Designing a minibinder against Neorickettsia ribose 5-phosphate isomerase B

Target sequence: MRVSIGADHAGFALKAVLIDFFKARGCSPVDRGAYCSDVSDYPDFAKSVSLDVLDGRVDFGILICGSGIGMSITANRYKKIRAALCYDVRAAKMAREHNDANVLCLAGRALTVSRCLEIVEVFVSSEFSCEERHKKRIEKIDVGGE

Starting binder sequence: MSRTERMARIVTRMIAIVRRLMRRQDRRNPGRGSGDFEGDPIQVALIRMYLFLLRIRHRLRQALA

Predicted complex (target, then binder):
């Protein structure tokens, strides 16, 4: 499993934990920054991670900012990105099973580290249900910005 | 059951314990987001233990493969 991870300053410390979490599981995550805790602009990281997903370099993206909202908005500007802002494990499960989400957005200031680890574990371990009704809705998403 | 399998089961139980301790520590120190955990030395130590145990379990599982 391949993952690309990006964060602004509000998600910098959590990103470091997630990098080690994936390495500890035998993965080689791609770190798209930020690379220090200085104030930074989340759209740059959302772009880099979204392109990693779209170009097939990784299976999933993870984006972290203060509330996760800006990361979600920015990532969803890229066609075929389905970014899900998840505040709990139920949201993470549904995002994968129903929406085939390919990017997870996390609130670095609103959630605890233990909650974020649970959300990530559920997101990467859940599979798209492949039900026809969900496939049709995803197709409508993908054509909606034309 | 092999010694490696037994160790992997023990490590899995230790991971569950550390995860429970991490959740308890979050409740004892409310108001800290994931970006602020570095100011909680107990939580930092628990995270490091959790990650270490994950590495150990991964190596044990590779040895069983």

All structures and binding outcomes below were computational predictions, not measurements.

Round 1. Introduced into the starting binder, D26K/R55H was a large setback for predicted binding. Binder Asp26, in helix 1, had hydrogen-bonded to target Thr112 and Ser114, while Arg55, in helix 2, had rested on target Ala24. The variant could not be placed reliably. Lysine may have been unable to replace a hydrogen-bond acceptor, but neither substitution was tested alone. The starting binder remained the parent sequence, the best design so far and the basis for the next round.

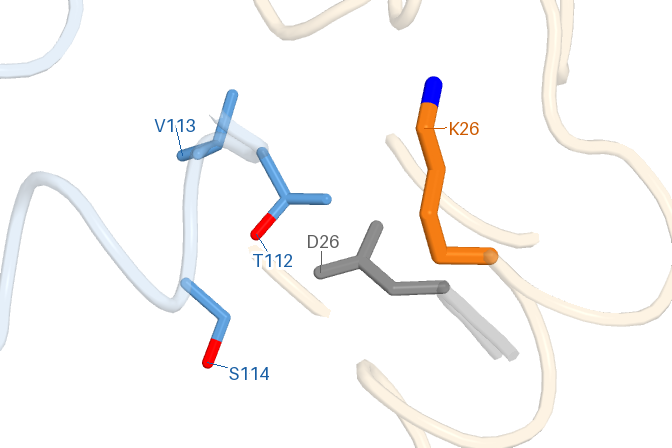
D26K near target Thr112, Val113 and Ser114, with the old side chain gray, the new one orange and target residues blue. These views use one predicted model apiece and draw its polar contacts as dashes; some don't hold up in repeat predictions, and the text doesn't count them.

Round 2. Applied to the parent sequence, S34A/Y50L was predicted to be neutral for binding. In the binder's loop, Ala34 preserved serine's backbone-to-backbone hydrogen bonds with target Gly108 and Leu111, suggesting that the hydroxyl was dispensable. In helix 2, Leu50 gave up tyrosine's contacts with target Phe21 and Glu121 and only grazed Leu117. The pair was not kept.

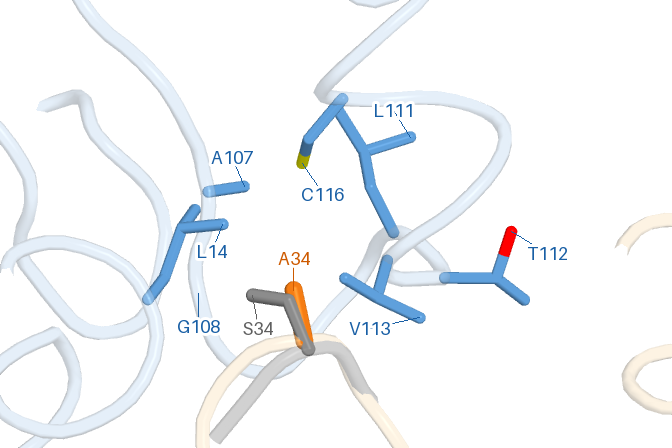
S34A near target Leu14, Gly108, Leu111 and Val113.

Round 3. Modeling suggested that I47E/R55K greatly loosened binding relative to the parent sequence. Binder Ile47 had packed against target Val17 and Val113, and no dependable bound arrangement emerged for the variant. Burying a carboxylate against those valines would probably be costly, although the change at binder position 55 may also have contributed. Both substitutions were discarded.

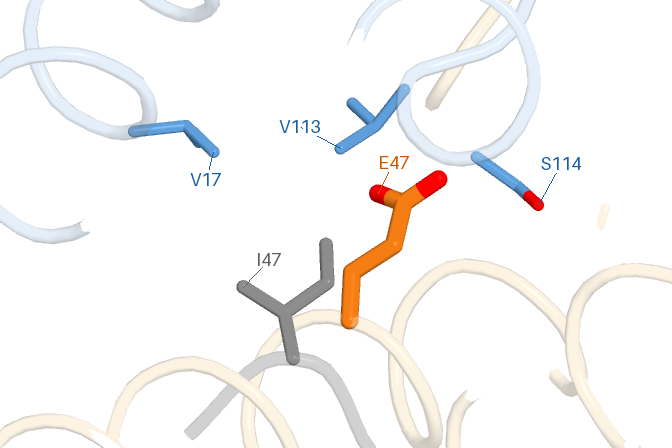
I47E near target Val17, Val113 and Ser114.

Round 4. Y50I/H58L was a neutral change for predicted binding. Binder Leu58 lay against target Arg25 and Gly26, as histidine had, while Ile50 made no lasting contact. As in round 2, removing the tyrosine carried no evident net cost, which its contacts would not have suggested. The parent sequence stayed unchanged.

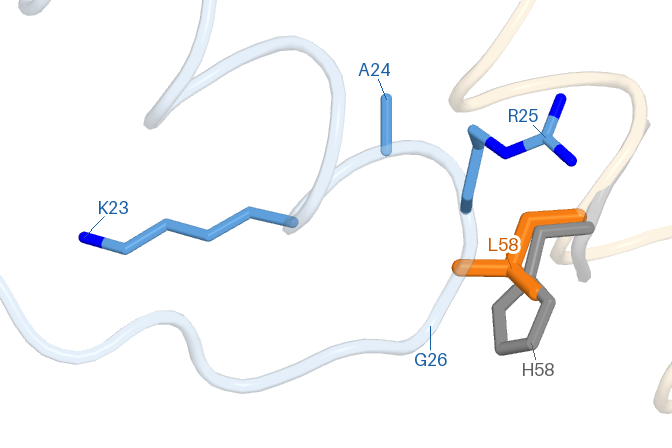
H58L near target Ala24, Arg25 and Gly26.

Round 5. R32Q/D36I was predicted to be neutral for binding the target. In the binder's loop, Arg32 had only brushed target Thr112, and Asp36 had no consistent partner. Neither replacement engaged the target steadily, which may explain the tolerance, although some neighboring loop contacts disappeared. Neither was carried forward.

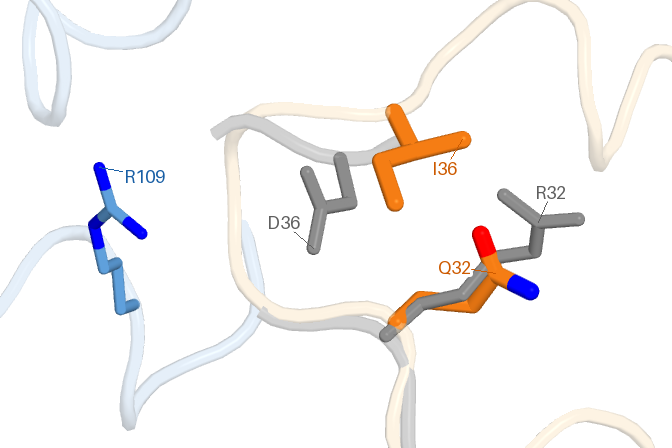
R32Q/D36I shown with target Arg109.

Round 6. The modeled complex suggested that R23K/Y50V did not appreciably change binding. Binder Lys23 retained arginine's salt bridge to target Glu118, so either positive side chain seemed adequate there. Binder Val50 lacked tyrosine's steady contacts with the target. The parent sequence was retained.

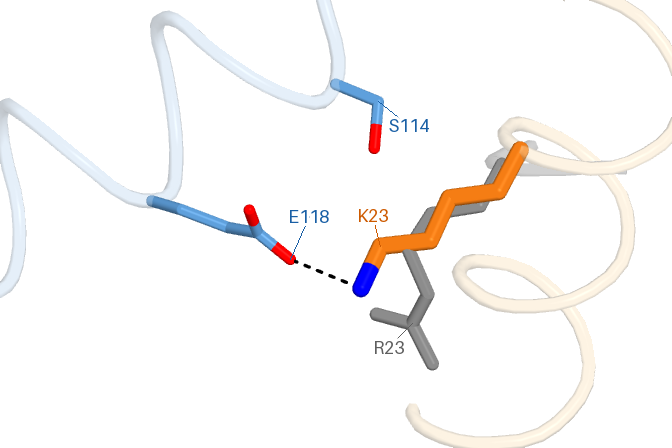
R23K near target Ser114 and Glu118.

Round 7. Introduced into the parent sequence, E38D/I47V made little difference to predicted binding. The binder's shorter Asp38 scarcely reached target Ala13, where glutamate had packed. Binder Val47 still met target Val17 and Val113, consistent with that patch accepting a smaller nonpolar side chain. The pair was set aside.

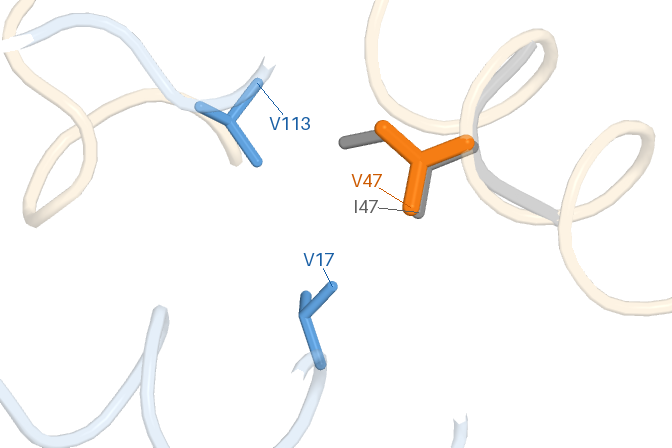
I47V beside target Val17 and Val113.

Round 8. I47F/L54Y was predicted to be neutral for binding. Binder Phe47 kept target Val17 but exchanged Val113 for Asp20 and Leu117. Binder Tyr54 preserved leucine's packing against target Phe21 and Ala24, reached Arg25 and hydrogen-bonded to Glu121. Losses elsewhere, including the backbone bond between binder Gly35 and target Gly108, may have offset these additions. The parent sequence stood.

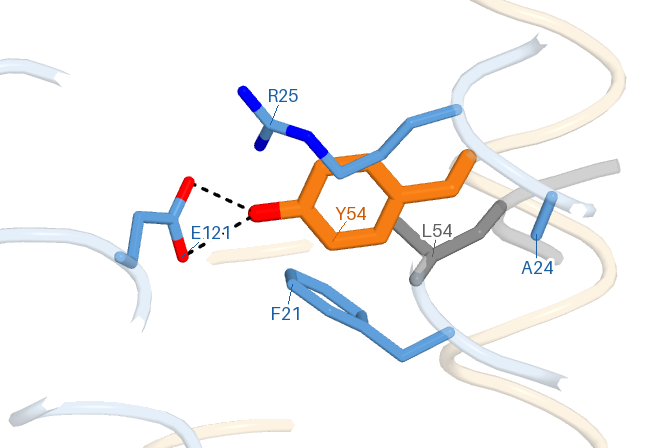
L54Y near target Phe21, Ala24, Arg25 and Glu121.

Round 9. The modeled complex suggested that R23K/S34D left binding about the same. Binder Lys23 again paired with target Glu118. Asp34, however, lost serine's packing and hydrogen bonds and only skimmed target Gly108 and Arg109. Binder Phe37 gained contact with target Leu14, but the contacts did not clearly explain the tolerance. Neither substitution was adopted.

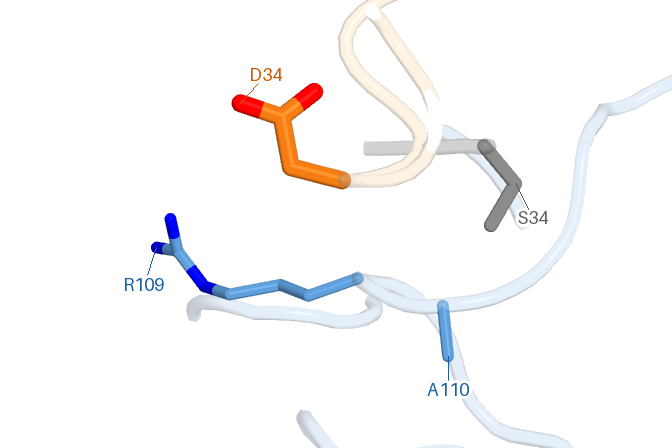
S34D near target Arg109 and Ala110, with the old binder superimposed on the new pose.

Round 10. R19Y/E38D was a setback for predicted binding. Binder Arg19 had formed salt bridges with target Glu118 and Glu121, whereas Tyr19 hydrogen-bonded to Glu118 and the Ser114 backbone. Binder Arg23 also lost its salt bridge, and Asp38 had no steady contact. Because the Arg19 bridge to target Glu118 had also vanished in neutral rounds, the wider loss of charge pairing was a likelier cause. The variant was rejected.

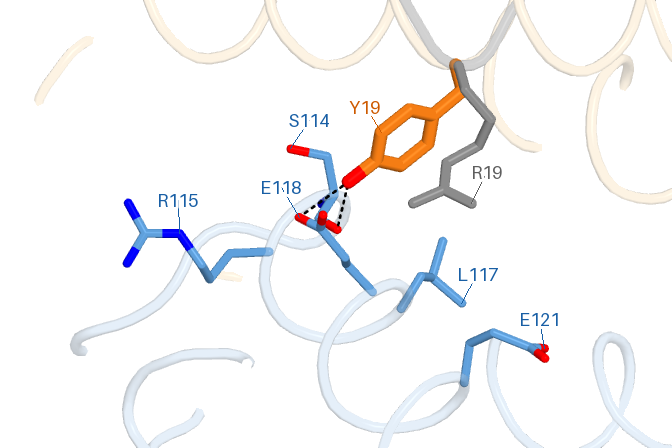
R19Y near target Ser114, Glu118 and Glu121.

Round 11. Applied to the parent sequence, S34A/G35A was predicted to be beneficial for binding. The binder's loop kept its backbone-to-backbone hydrogen bonds with target Gly108 and Leu111, while Ala35 added packing against target Ala10 and Arg109. Alanine supplies a methyl group and restricts the backbone more than glycine does, so it may have both filled space and steadied the loop. Round 2 hinted that G35A mattered more, but did not isolate it. Both substitutions entered the parent sequence.

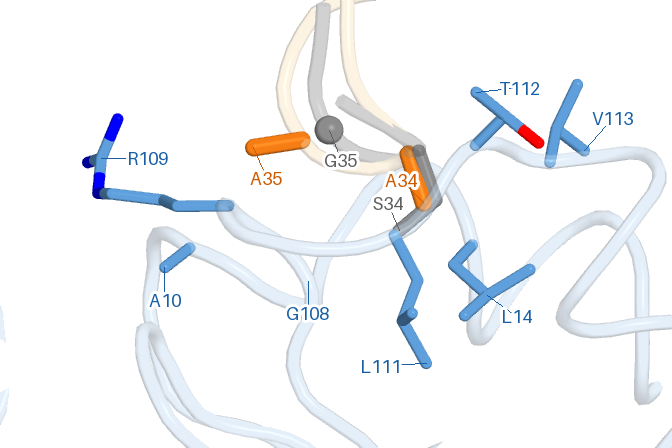
S34A/G35A near target Ala10, Leu14, Gly108, Arg109 and Leu111.

Round 12. The modeled complex suggested that Y50L/L51Y greatly loosened binding versus the new parent sequence. Binder Tyr51 kept leucine's contacts with target Asp20 and Phe21 and added packing and a hydrogen bond at Val17, but binder Ile47 lost that valine. Leu50 again only grazed target Leu117. Since Y50L had been tolerated in another pairing, crowding by the ring at position 51 was a plausible cause. The pair was dropped.

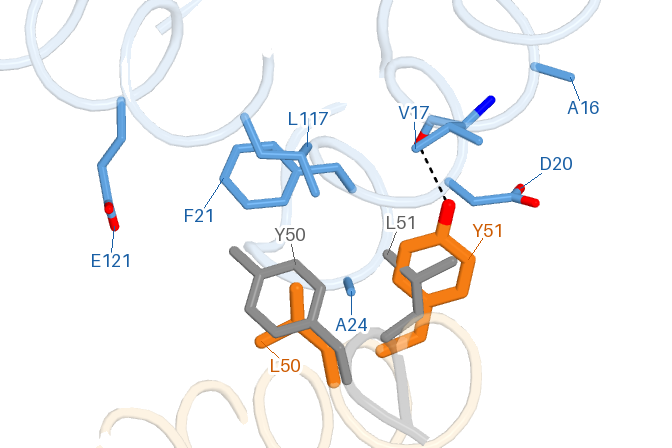
Y50L/L51Y near target Val17, Asp20, Phe21, Leu117 and Glu121.

Round 13. R23Y/L51F was a large setback for predicted binding. Binder Tyr23 forfeited the salt bridge to target Glu118 and hardly met Ser114. Phe51, like tyrosine before it, reached target Val17 while binder Ile47 lost that contact. The repetition supported the crowding explanation, although the missing charge could also have mattered. The parent sequence was kept.

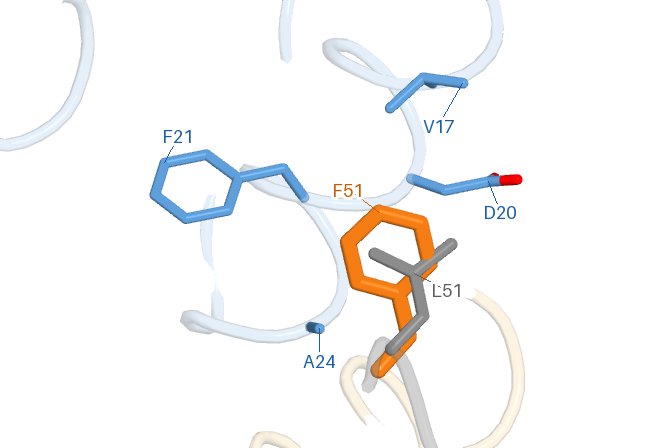
L51F near target Val17, Asp20, Phe21 and Ala24.

Round 14. D26E/G33T was predicted to be beneficial for binding the target. Binder Glu26 preserved aspartate's hydrogen bonds with target Thr112 and Ser114, adding packing against Ser114 and a bond to the Val113 backbone. Its extra methylene probably let the carboxylate sit better at the start of that target helix, where backbone NH groups are exposed. Where binder Gly33 had made only glancing contact, Thr33 hydrogen-bonded to the backbone of target Gly108 and leaned on Arg109. Either substitution could have supplied the gain, and both joined the parent sequence.

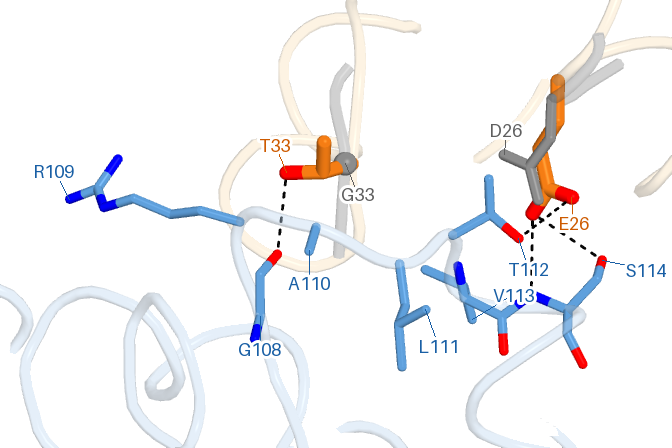
D26E/G33T near target Gly108, Arg109, Thr112, Val113 and Ser114.

Round 15. The modeled complex suggested that E26H/L51M loosened binding versus the updated parent sequence. Binder His26 still touched target Thr112 but made none of glutamate's hydrogen bonds. Met51 added contact with target Val17, and binder Tyr50 lost its bond to target Glu121. Removing the carboxylate was a plausible cause, though its effect could not be separated from methionine's. Neither substitution was kept.

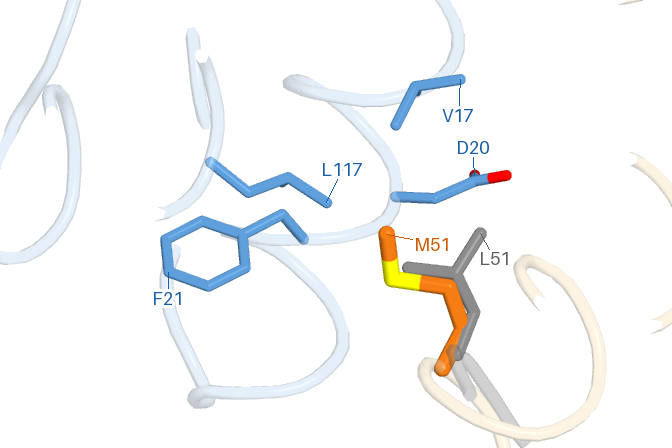
L51M near target Val17, Asp20, Phe21 and Leu117.

Round 16. Introduced into the parent sequence, A34Y/L54I was a setback for predicted binding. Binder Tyr34 lay along target Arg109 through Thr112 without alanine's backbone hydrogen bonds, and neighboring Ala35 lost its packing. Binder Ile54 kept target Ala24 but lost Phe21. Round 9 had tolerated losing the same backbone bonds, so wider disturbance of the loop or poorer packing at position 54 may have been responsible. The variant was discarded.

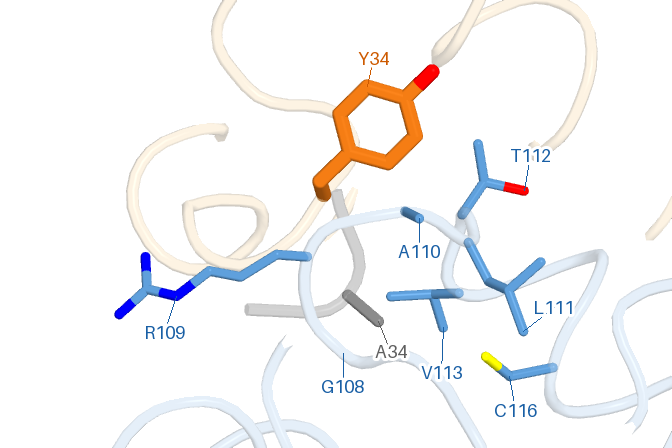
A34Y near target Gly108, Arg109, Ala110, Leu111 and Thr112.

Round 17. F37V/E38H was predicted to be neutral for binding. Binder Val37 retained target Val113 but lost phenylalanine's contacts with Ala13 and Val17, and His38 only brushed target Ala13. Binder Thr33 gained contact with target Ala110, though it was unclear why the reduced packing cost so little. The parent sequence was unchanged.

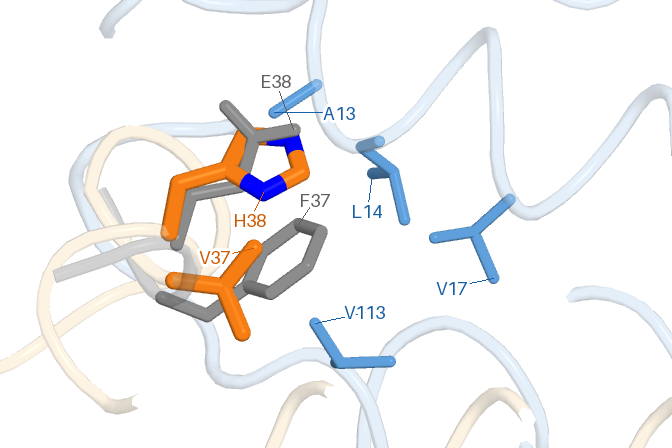
F37V/E38H near target Ala13, Leu14, Val17 and Val113.

The best design overall came from round 14 and carried D26E/G33T/S34A/G35A. It was predicted to bind far better than the starting binder, and its interface was modeled with confidence.

Final binder sequence: MSRTERMARIVTRMIAIVRRLMRRQERRNPGRTAADFEGDPIQVALIRMYLFLLRIRHRLRQALA

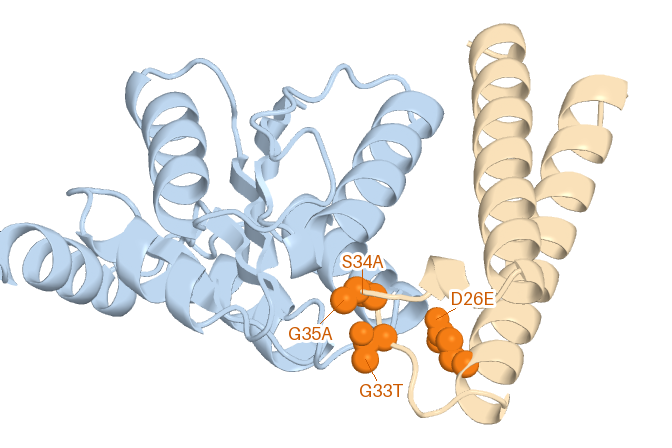
The final complex, with the target pale blue, the binder pale orange and side chains that differ from the start as orange spheres.

Taken together, the predictions favored a carboxylate at binder position 26, glutamate in the best design, facing target Thr112, Val113 and Ser114. They also favored compact loop residues, with binder Thr33, Ala34 and Ala35 fitting against the target loop around Gly108. On helix 1, positive side chains at positions 19 and 23 suited target Glu121 and Glu118, and lysine was acceptable at 23. On helix 2, the models favored a nonpolar residue at 47 against target Val17, leucine at 51 against target Asp20 and Phe21, and leucine or tyrosine at 54 against target Phe21 and Ala24. Binder positions 32, 36, 37, 38, 50 and 58 each accepted substitutions with little predicted effect.

The predictions disfavored variants with lysine or histidine at binder position 26, glutamate at 47, tyrosine at 19, 23 or 34, and an aromatic ring at 51. Because substitutions always came in pairs, each of these single-position preferences remained an inference.